# Side-chain replacements in a minibinder against a RinA family activator

The target is a phage transcriptional activator of the RinA family.

Target sequence: MAETAEQYFKCYYSGKWEHDLAWRIHDLKYSHSTQDENVGGGRVKNVNTTLNSTIANIAAVEDDKIVRELRHKIETVKNYELSLDDYHVNLLKLRYAKKRHTWINDSNRLYKSVRQCQSDLKAIKDDFTQSVLFQPVENSTP

Starting binder sequence: HPYVVRSPEARRAAEEALREFRARRGDAEIVLVRRRRIPNGREIYEVIIRYRGYNYYVPVPIPADQ

Predicted complex (target, then binder):
Amino acid sequence: MAETAEQYFKCYYSGKWEHDLAWRIHDLKYSHSTQDENVGGGRVKNVNTTLNSTIANIAAVEDDKIVRELRHKIETVKNYELSLDDYHVNLLKLRYAKKRHTWINDSNRLYKSVRQCQSDLKAIKDDFTQSVLFQPVENSTP
Amino acid sequence: HPYVVRSPEARRAAEEALREFRARRGDAEIVLVRRRRIPNGREIYEVIIRYRGYNYYVPVPIPADQ
């Protein structure tokens, strides 16, 4: 299922995607040790064996589909943000922050009416959808 | 087709964006360059760069006097 502009902004500005990425990388780096599940642990843990497994898993991180997808989504919002002026960046940060504020509070911080802020947010979401998410690609014609 | 805007300014903007992308990431190619207006009224060169199976959105601001 394709994510919407709302989901991109929500997941990026809340920090969810950066958090998920960090956990996925950590899981990939240290998953190799689970292959030796010896309940009761009759063998001495070898530091060099753990290091070698971690090194091998670091190489796999760069090829991991979930890591690549999360990095792409994060980069997509970061790059779109670079095209915006300070007002629109602040609007996105306030509306999609982890701790939600009221529209009245956010509009006061932005020195605009609630209606103007809501209209501007809709315009940004529509623009992201049409220009970033549904953009034509190389395989379209002829 | 892959390019909508072919002016020298658009080509320069796209090539600089690609150079910076390659320095940061690696081998990549431009698949679209177009000029468009964003909601705040500014215009940008919109450069789309293909890298390892993904299309990356790379906006390049256009100075107001162009």

All structures and outcomes described here are computed predictions, and none has been measured.

## The second strand and its adjoining loop

The first candidate replaces R with K at position 36, where the binder's arginine forms a salt bridge with target D127 and both hydrogen-bonds to and rests against target S131. In silico, the replacement should raise affinity. Lysine keeps the polar interactions, and binder E46 gains a hydrogen bond to S131, perhaps because the smaller cation leaves it room. This design becomes the reference, the best so far, on which candidates are built and against which they are judged.

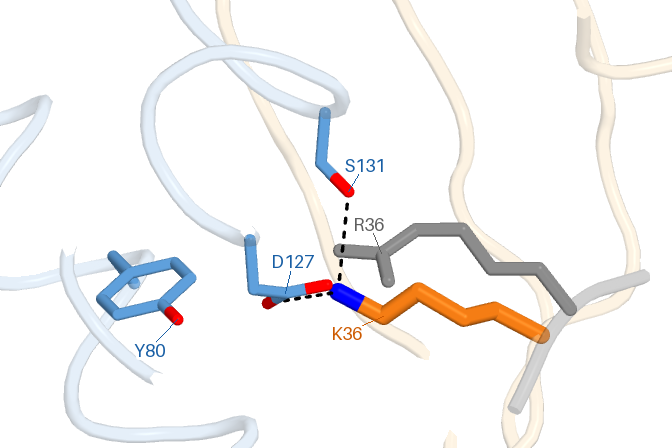
R to K at position 36, with the old side chain gray, the new one orange, and target Y80, D127 and S131 blue. In every panel, a dashed line is a polar contact in that particular model; the text follows the consensus of the predictions, so the two can differ.

Binder R34 hydrogen-bonds to the backbone of target S131. With R to L at position 34 in place, predicted binding is far weaker than for the reference. The binder can no longer be placed reliably, plausibly because leucine's side chain cannot donate that bond.

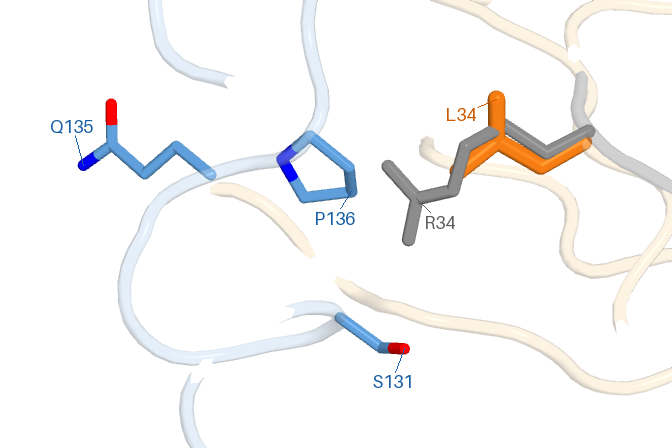
R to L at position 34, with target S131, Q135 and P136.

In the loop, binder N40 grazes target D85. Were the binder to take on N to D at position 40, the expected result would be a large loss of binding. The pose shifts and the new carboxylate lies near that of D85, which suggests repulsion.

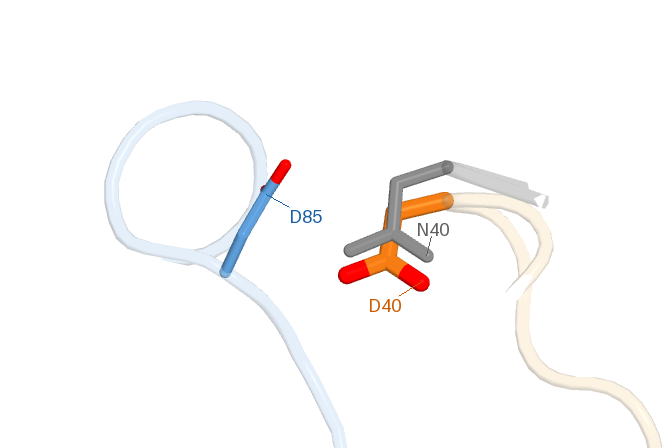
N to D at position 40, beside target D85.

The next candidate combines F to I at position 21, K to M at 36 and I to V at 38. Binder F21 and I38 lightly touch target E75 and S83 respectively, while K36 engages target D127 and S131. In silico, the set should lower affinity sharply. No dependable complex emerges; losing the lysine's charge is a likely cause, though it is not isolated.

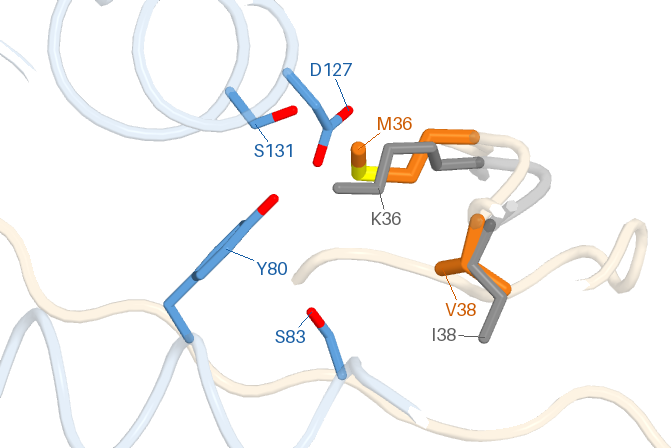
K to M at position 36 and I to V at 38, overlaid on the reference pose with target Y80, S83, D127 and S131.

## Across the sheet and its loops

Another candidate makes R to K at position 34, I to A at 48 and Y to Q at 54. On the target, the arginine bonds to the S131 backbone, the isoleucine meets Q135, and the tyrosine lies across R68, E69 and H72. With these replacements, modelled binding is far weaker than for the reference. The binder's placement is uncertain, and since each side chain shrinks, lost reach or lost surface could be responsible.

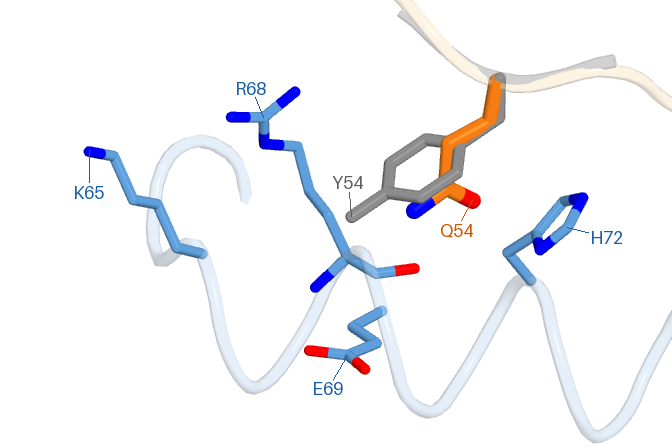
Y to Q at position 54, overlaid on the reference pose with target K65, R68, E69 and H72.

Binder loop residue R52 forms a salt bridge with target D63 and a backbone hydrogen bond to target R68, whose like charge is close by. Were the binder to adopt R to M at position 52, no appreciable change in binding would be expected. The backbone bond survives, and relief from repulsion may offset the lost bridge. The reference keeps its arginine.

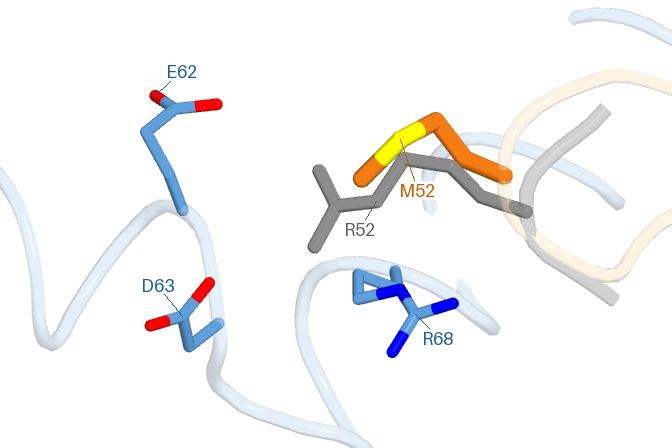
R to M at position 52, with target E62, D63 and R68.

The replacement I to Q at position 38 alters a strand residue that only brushes target S83. In silico, it should leave affinity essentially unaltered, and it is not retained. Glutamine hydrogen-bonds to the S83 backbone, but binder P59 loses contact with target L82, possibly an even trade.

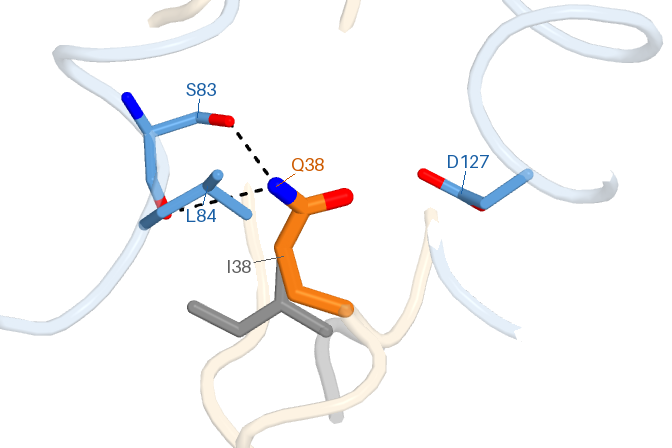
I to Q at position 38, with target S83, L84 and D127.

Next come P to L at position 39, I to Y at 44 and Y to T at 57. On the target, the proline contacts H88 and the isoleucine S83, while the tyrosine lies against N79, Y80 and V132 and bonds to N79 through its backbone. With all three in place, computed binding is far weaker than for the reference. Leucine adds contact with target A123, I124 and D127. Threonine keeps the backbone bond and hydrogen-bonds to target Q135, but gives up the ring's packing, which may outweigh these gains.

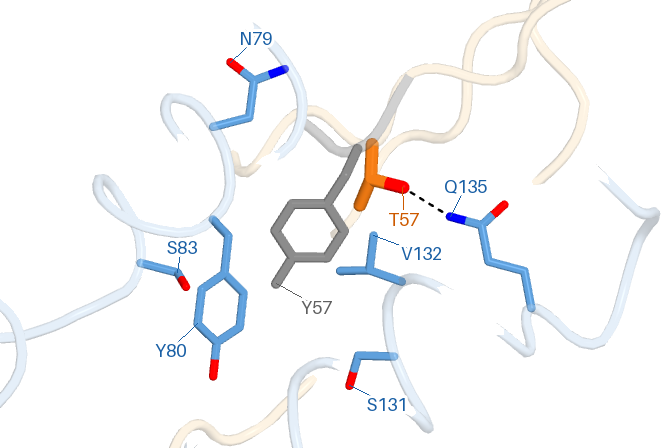
Y to T at position 57, with target N79, Y80, S83, S131, V132 and Q135.

On the third strand, binder E46 hydrogen-bonds to target S131. Were the binder to carry E to S at position 46, predicted binding would be about the same, so the glutamate stays. Serine scarcely reaches S131 and binder R34 loses its bond there, but closer packing by binder K36 and P39 may compensate.

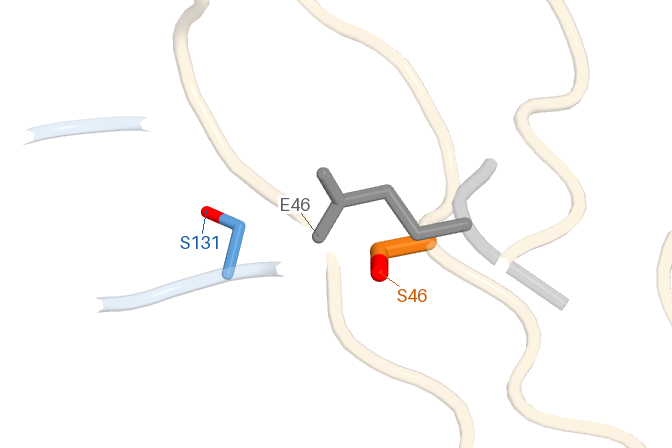
E to S at position 46, beside target S131.

A further candidate joins R to H at position 24, N to S at 55 and Y to T at 57. The arginine skims target E75, the asparagine's backbone bonds to target H72, and the tyrosine covers target N79, Y80 and V132. In silico, the combination should lower affinity greatly, and it yields no trustworthy pose. Both candidates with threonine at 57 fare badly, which casts suspicion on it without isolating its effect.

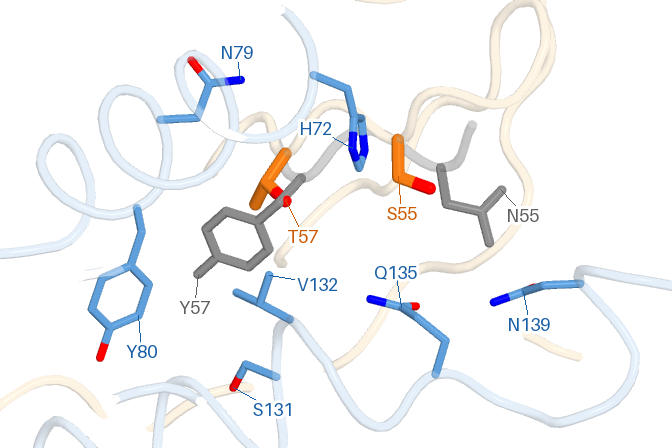
Y to T at position 57 and N to S at 55, overlaid on the reference pose with target H72, N79, Y80, S131, V132, Q135 and N139.

The replacement R to A at position 52 truncates the side chain that pairs with target D63. With alanine in place, predicted binding is about the same as for the reference, which is retained. As with methionine, the backbone bond to target R68 persists, suggesting that the salt bridge is dispensable.

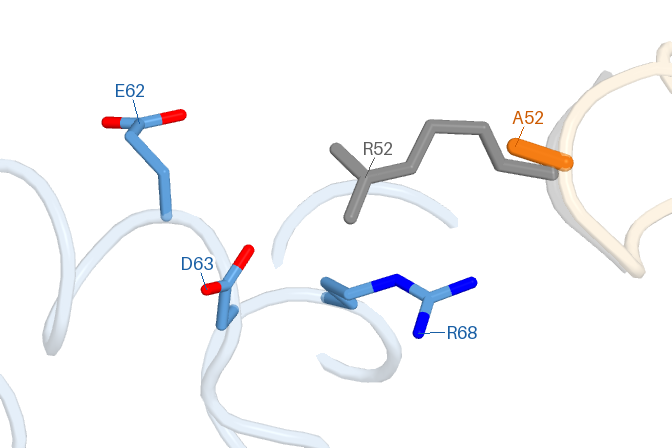
R to A at position 52, with target E62, D63 and R68.

Binder R42, in the third strand, has no lasting contact with the target. Were the binder to take on R to P at position 42, the modelled result would be a loss of binding. The binder docks differently, with the proline against target A22 and W23. Proline lacks an amide hydrogen and restricts the backbone, so it may distort the strand.

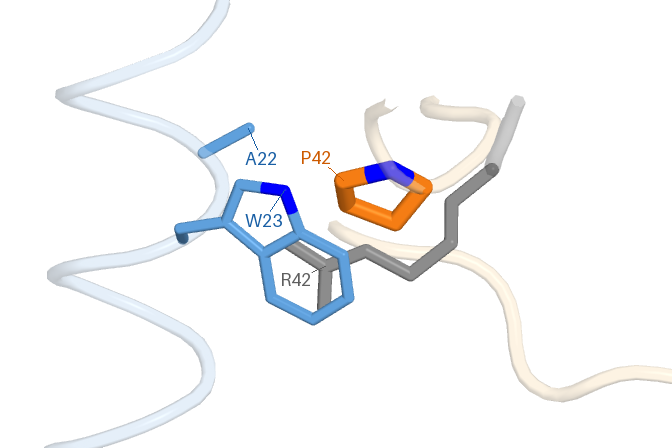
R to P at position 42, with target A22 and W23 and the earlier binder overlaid on the new pose.

The following candidate carries F to S at position 21, P to T at 39 and R to E at 52. The original residues respectively graze target E75, rest on H88 and pair with D63. In silico, these replacements should lower affinity substantially. Serine leaves the interface and binder R34 loses its bond to target S131, although threonine hydrogen-bonds to target D85 and H88 and glutamate pairs with target R68. An acid near target E62 and D63 may be costly, but the other replacements could also contribute.

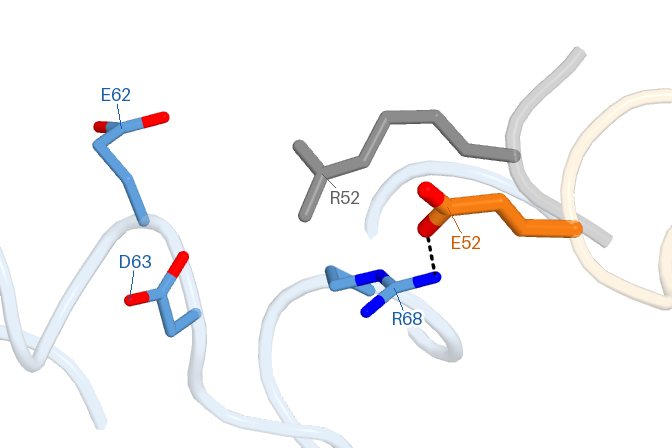
R to E at position 52, with target E62, D63 and R68.

Another set comprises R to Y at position 42, Y to S at 54 and N to S at 55. The arginine has no stable partner, whereas the tyrosine spans target R68, E69 and H72 and the asparagine's backbone bonds to H72. With this set in place, binding is predicted to be far weaker than for the reference. No reliable arrangement is found, possibly because the ring at 54 is again missing.

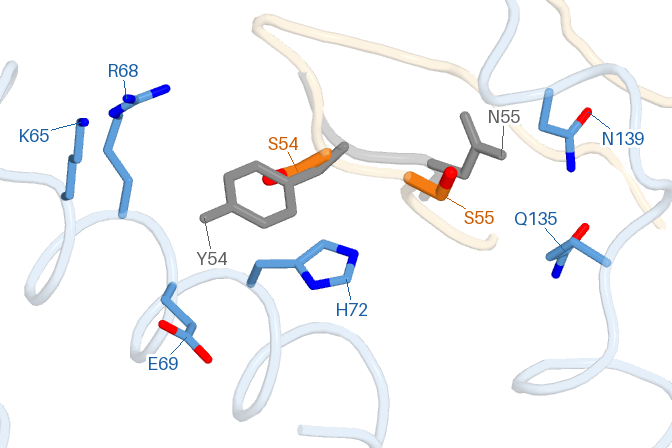
Y to S at position 54 and N to S at 55, overlaid on the reference pose with target K65, R68, E69, H72, Q135 and N139.

## The amino terminus and the contact loops

One candidate pairs P to M at position 2, which has no persistent target contact, with P to V at 39, which rests on target H88. Were the binder to adopt both, the predicted result would be an improvement in binding, and this becomes the reference. Valine lies against target L84 and D85, while binder R37 gains hydrogen bonding to target S83 and a salt bridge with D127. Methionine still finds no partner, and some contacts lapse, including the backbone bond from binder Y57 to target N79. Removing a proline may let the loop resettle, although neither replacement is tested alone.

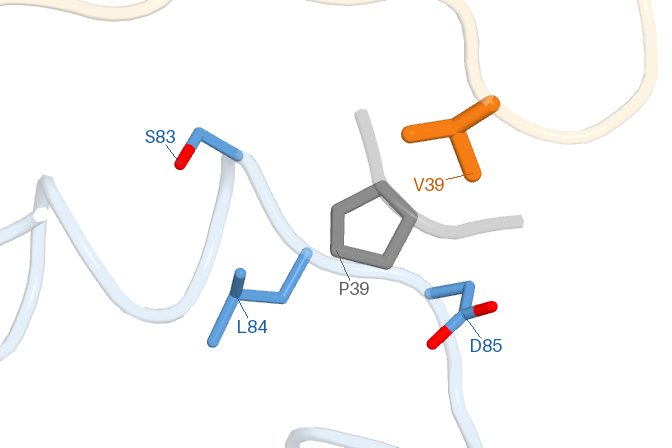
P to V at position 39, with target S83, L84 and D85 and the earlier binder overlaid on the new pose.

On this background come H to K at position 1, V to Y at 31 and K to T at 36. The histidine and valine make glancing contact with target N139, and the lysine holds target D127 and S131. In silico, the trio should lower affinity severely. The pose is unresolved, as it was with methionine at 36, consistent with a need for a cation there, though both cases involve other replacements.

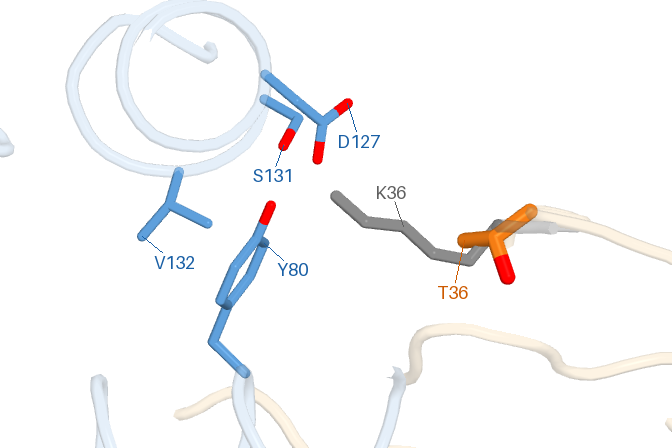
K to T at position 36, overlaid on the reference pose with target Y80, D127, S131 and V132.

The replacement R to D at position 52 reverses the charge that pairs with target D63 and sits near target R68. With aspartate in place, computed binding is far weaker than for the reference. It keeps the backbone bond and gains a salt bridge with R68, but the pose shifts and binder R37 loses target S83 and D127. Since neutral residues are tolerated here and both acidic candidates fare poorly, repulsion from target E62 and D63 is a reasonable inference.

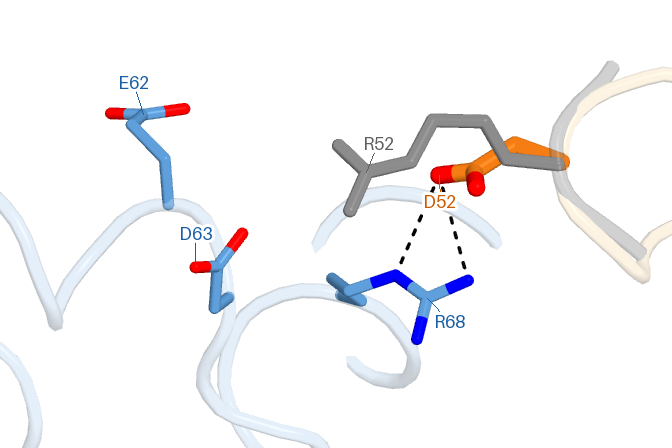
R to D at position 52, with target E62, D63 and R68.

## The binder helix and the fourth strand

The next candidate makes R to H at position 25, V to I at 33 and Y to H at 57. The arginine forms a salt bridge with target E75, the valine has no regular target contact, and the tyrosine leans on target V132 and bonds to its backbone. Were the binder to take on all three, binding would be expected to improve, and the candidate becomes the reference.

In a shifted pose, binder H25 hydrogen-bonds to E75, binder R24 takes over the salt bridge, and binder M2 and K36 settle against target S131. Binder H57 only skims the target, and binder R37 loses its bonds. The gain may reflect this overall reseating and cannot be assigned to one replacement.

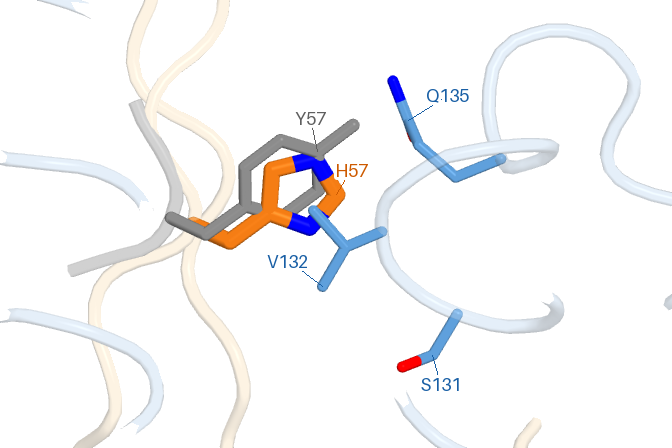
Y to H at position 57, with target S131, V132 and Q135.

Binder R24 now pairs with target E75, while binder Y54 still covers target R68, E69 and H72. In silico, R to H at position 24 together with Y to H at 54 should lower affinity steeply. The model cannot settle on a complex. Histidine, smaller than either residue and mostly neutral, probably reproduces neither the salt bridge nor the tyrosine's broad contact.

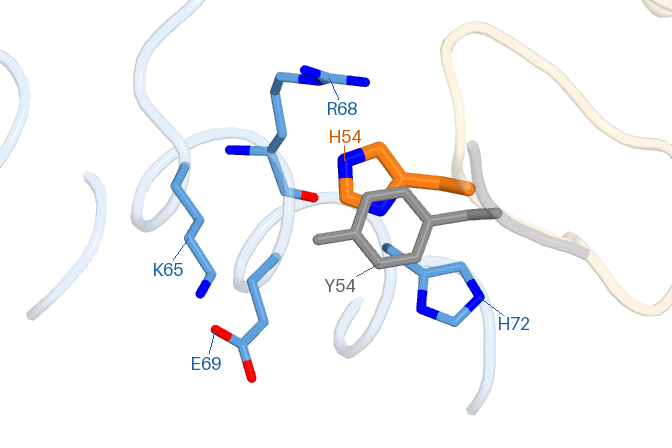
Y to H at position 54, overlaid on the reference pose with target K65, R68, E69 and H72.

## The interface as a whole

The best design differs from the start by M2, H25, I33, K36, V39 and H57. It is predicted to bind far better, with a confidently modelled interface.

Final sequence: HMYVVRSPEARRAAEEALREFRARHGDAEIVLIRRKRIVNGREIYEVIIRYRGYNYHVPVPIPADQ

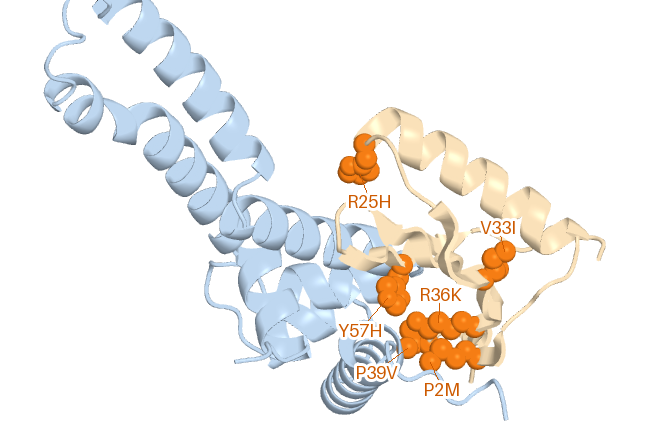
The final complex, with the target pale blue, the binder pale orange and side chains that differ from the start as orange spheres.

The predictions favor a binder that meets the target's acidic residues with cations or neutral hydrogen-bonding groups: lysine at 36 for D127, arginine at 24 and histidine at 25 for E75, and asparagine at 40 for D85. They also favor arginine at 34, reaching the backbone of target S131.

Along the target's helical surface from R68 to S83, packing comes from binder Y54, Y56 and P59, supported by backbone bonds from binder positions 52 and 55. Every candidate lacking Y54 fares much worse, although each carries other replacements. Valine appears to suit binder position 39, ending against target H88, I124 and D127, while positions 38, 46 and 52 accept the neutral residues tried there singly.

The predictions disfavor aspartate at binder positions 40 and 52, leucine at 34 and proline at 42. Less certainly, because the evidence comes from combinations, they also argue against an uncharged residue at 36, histidine at 24 and threonine at 57.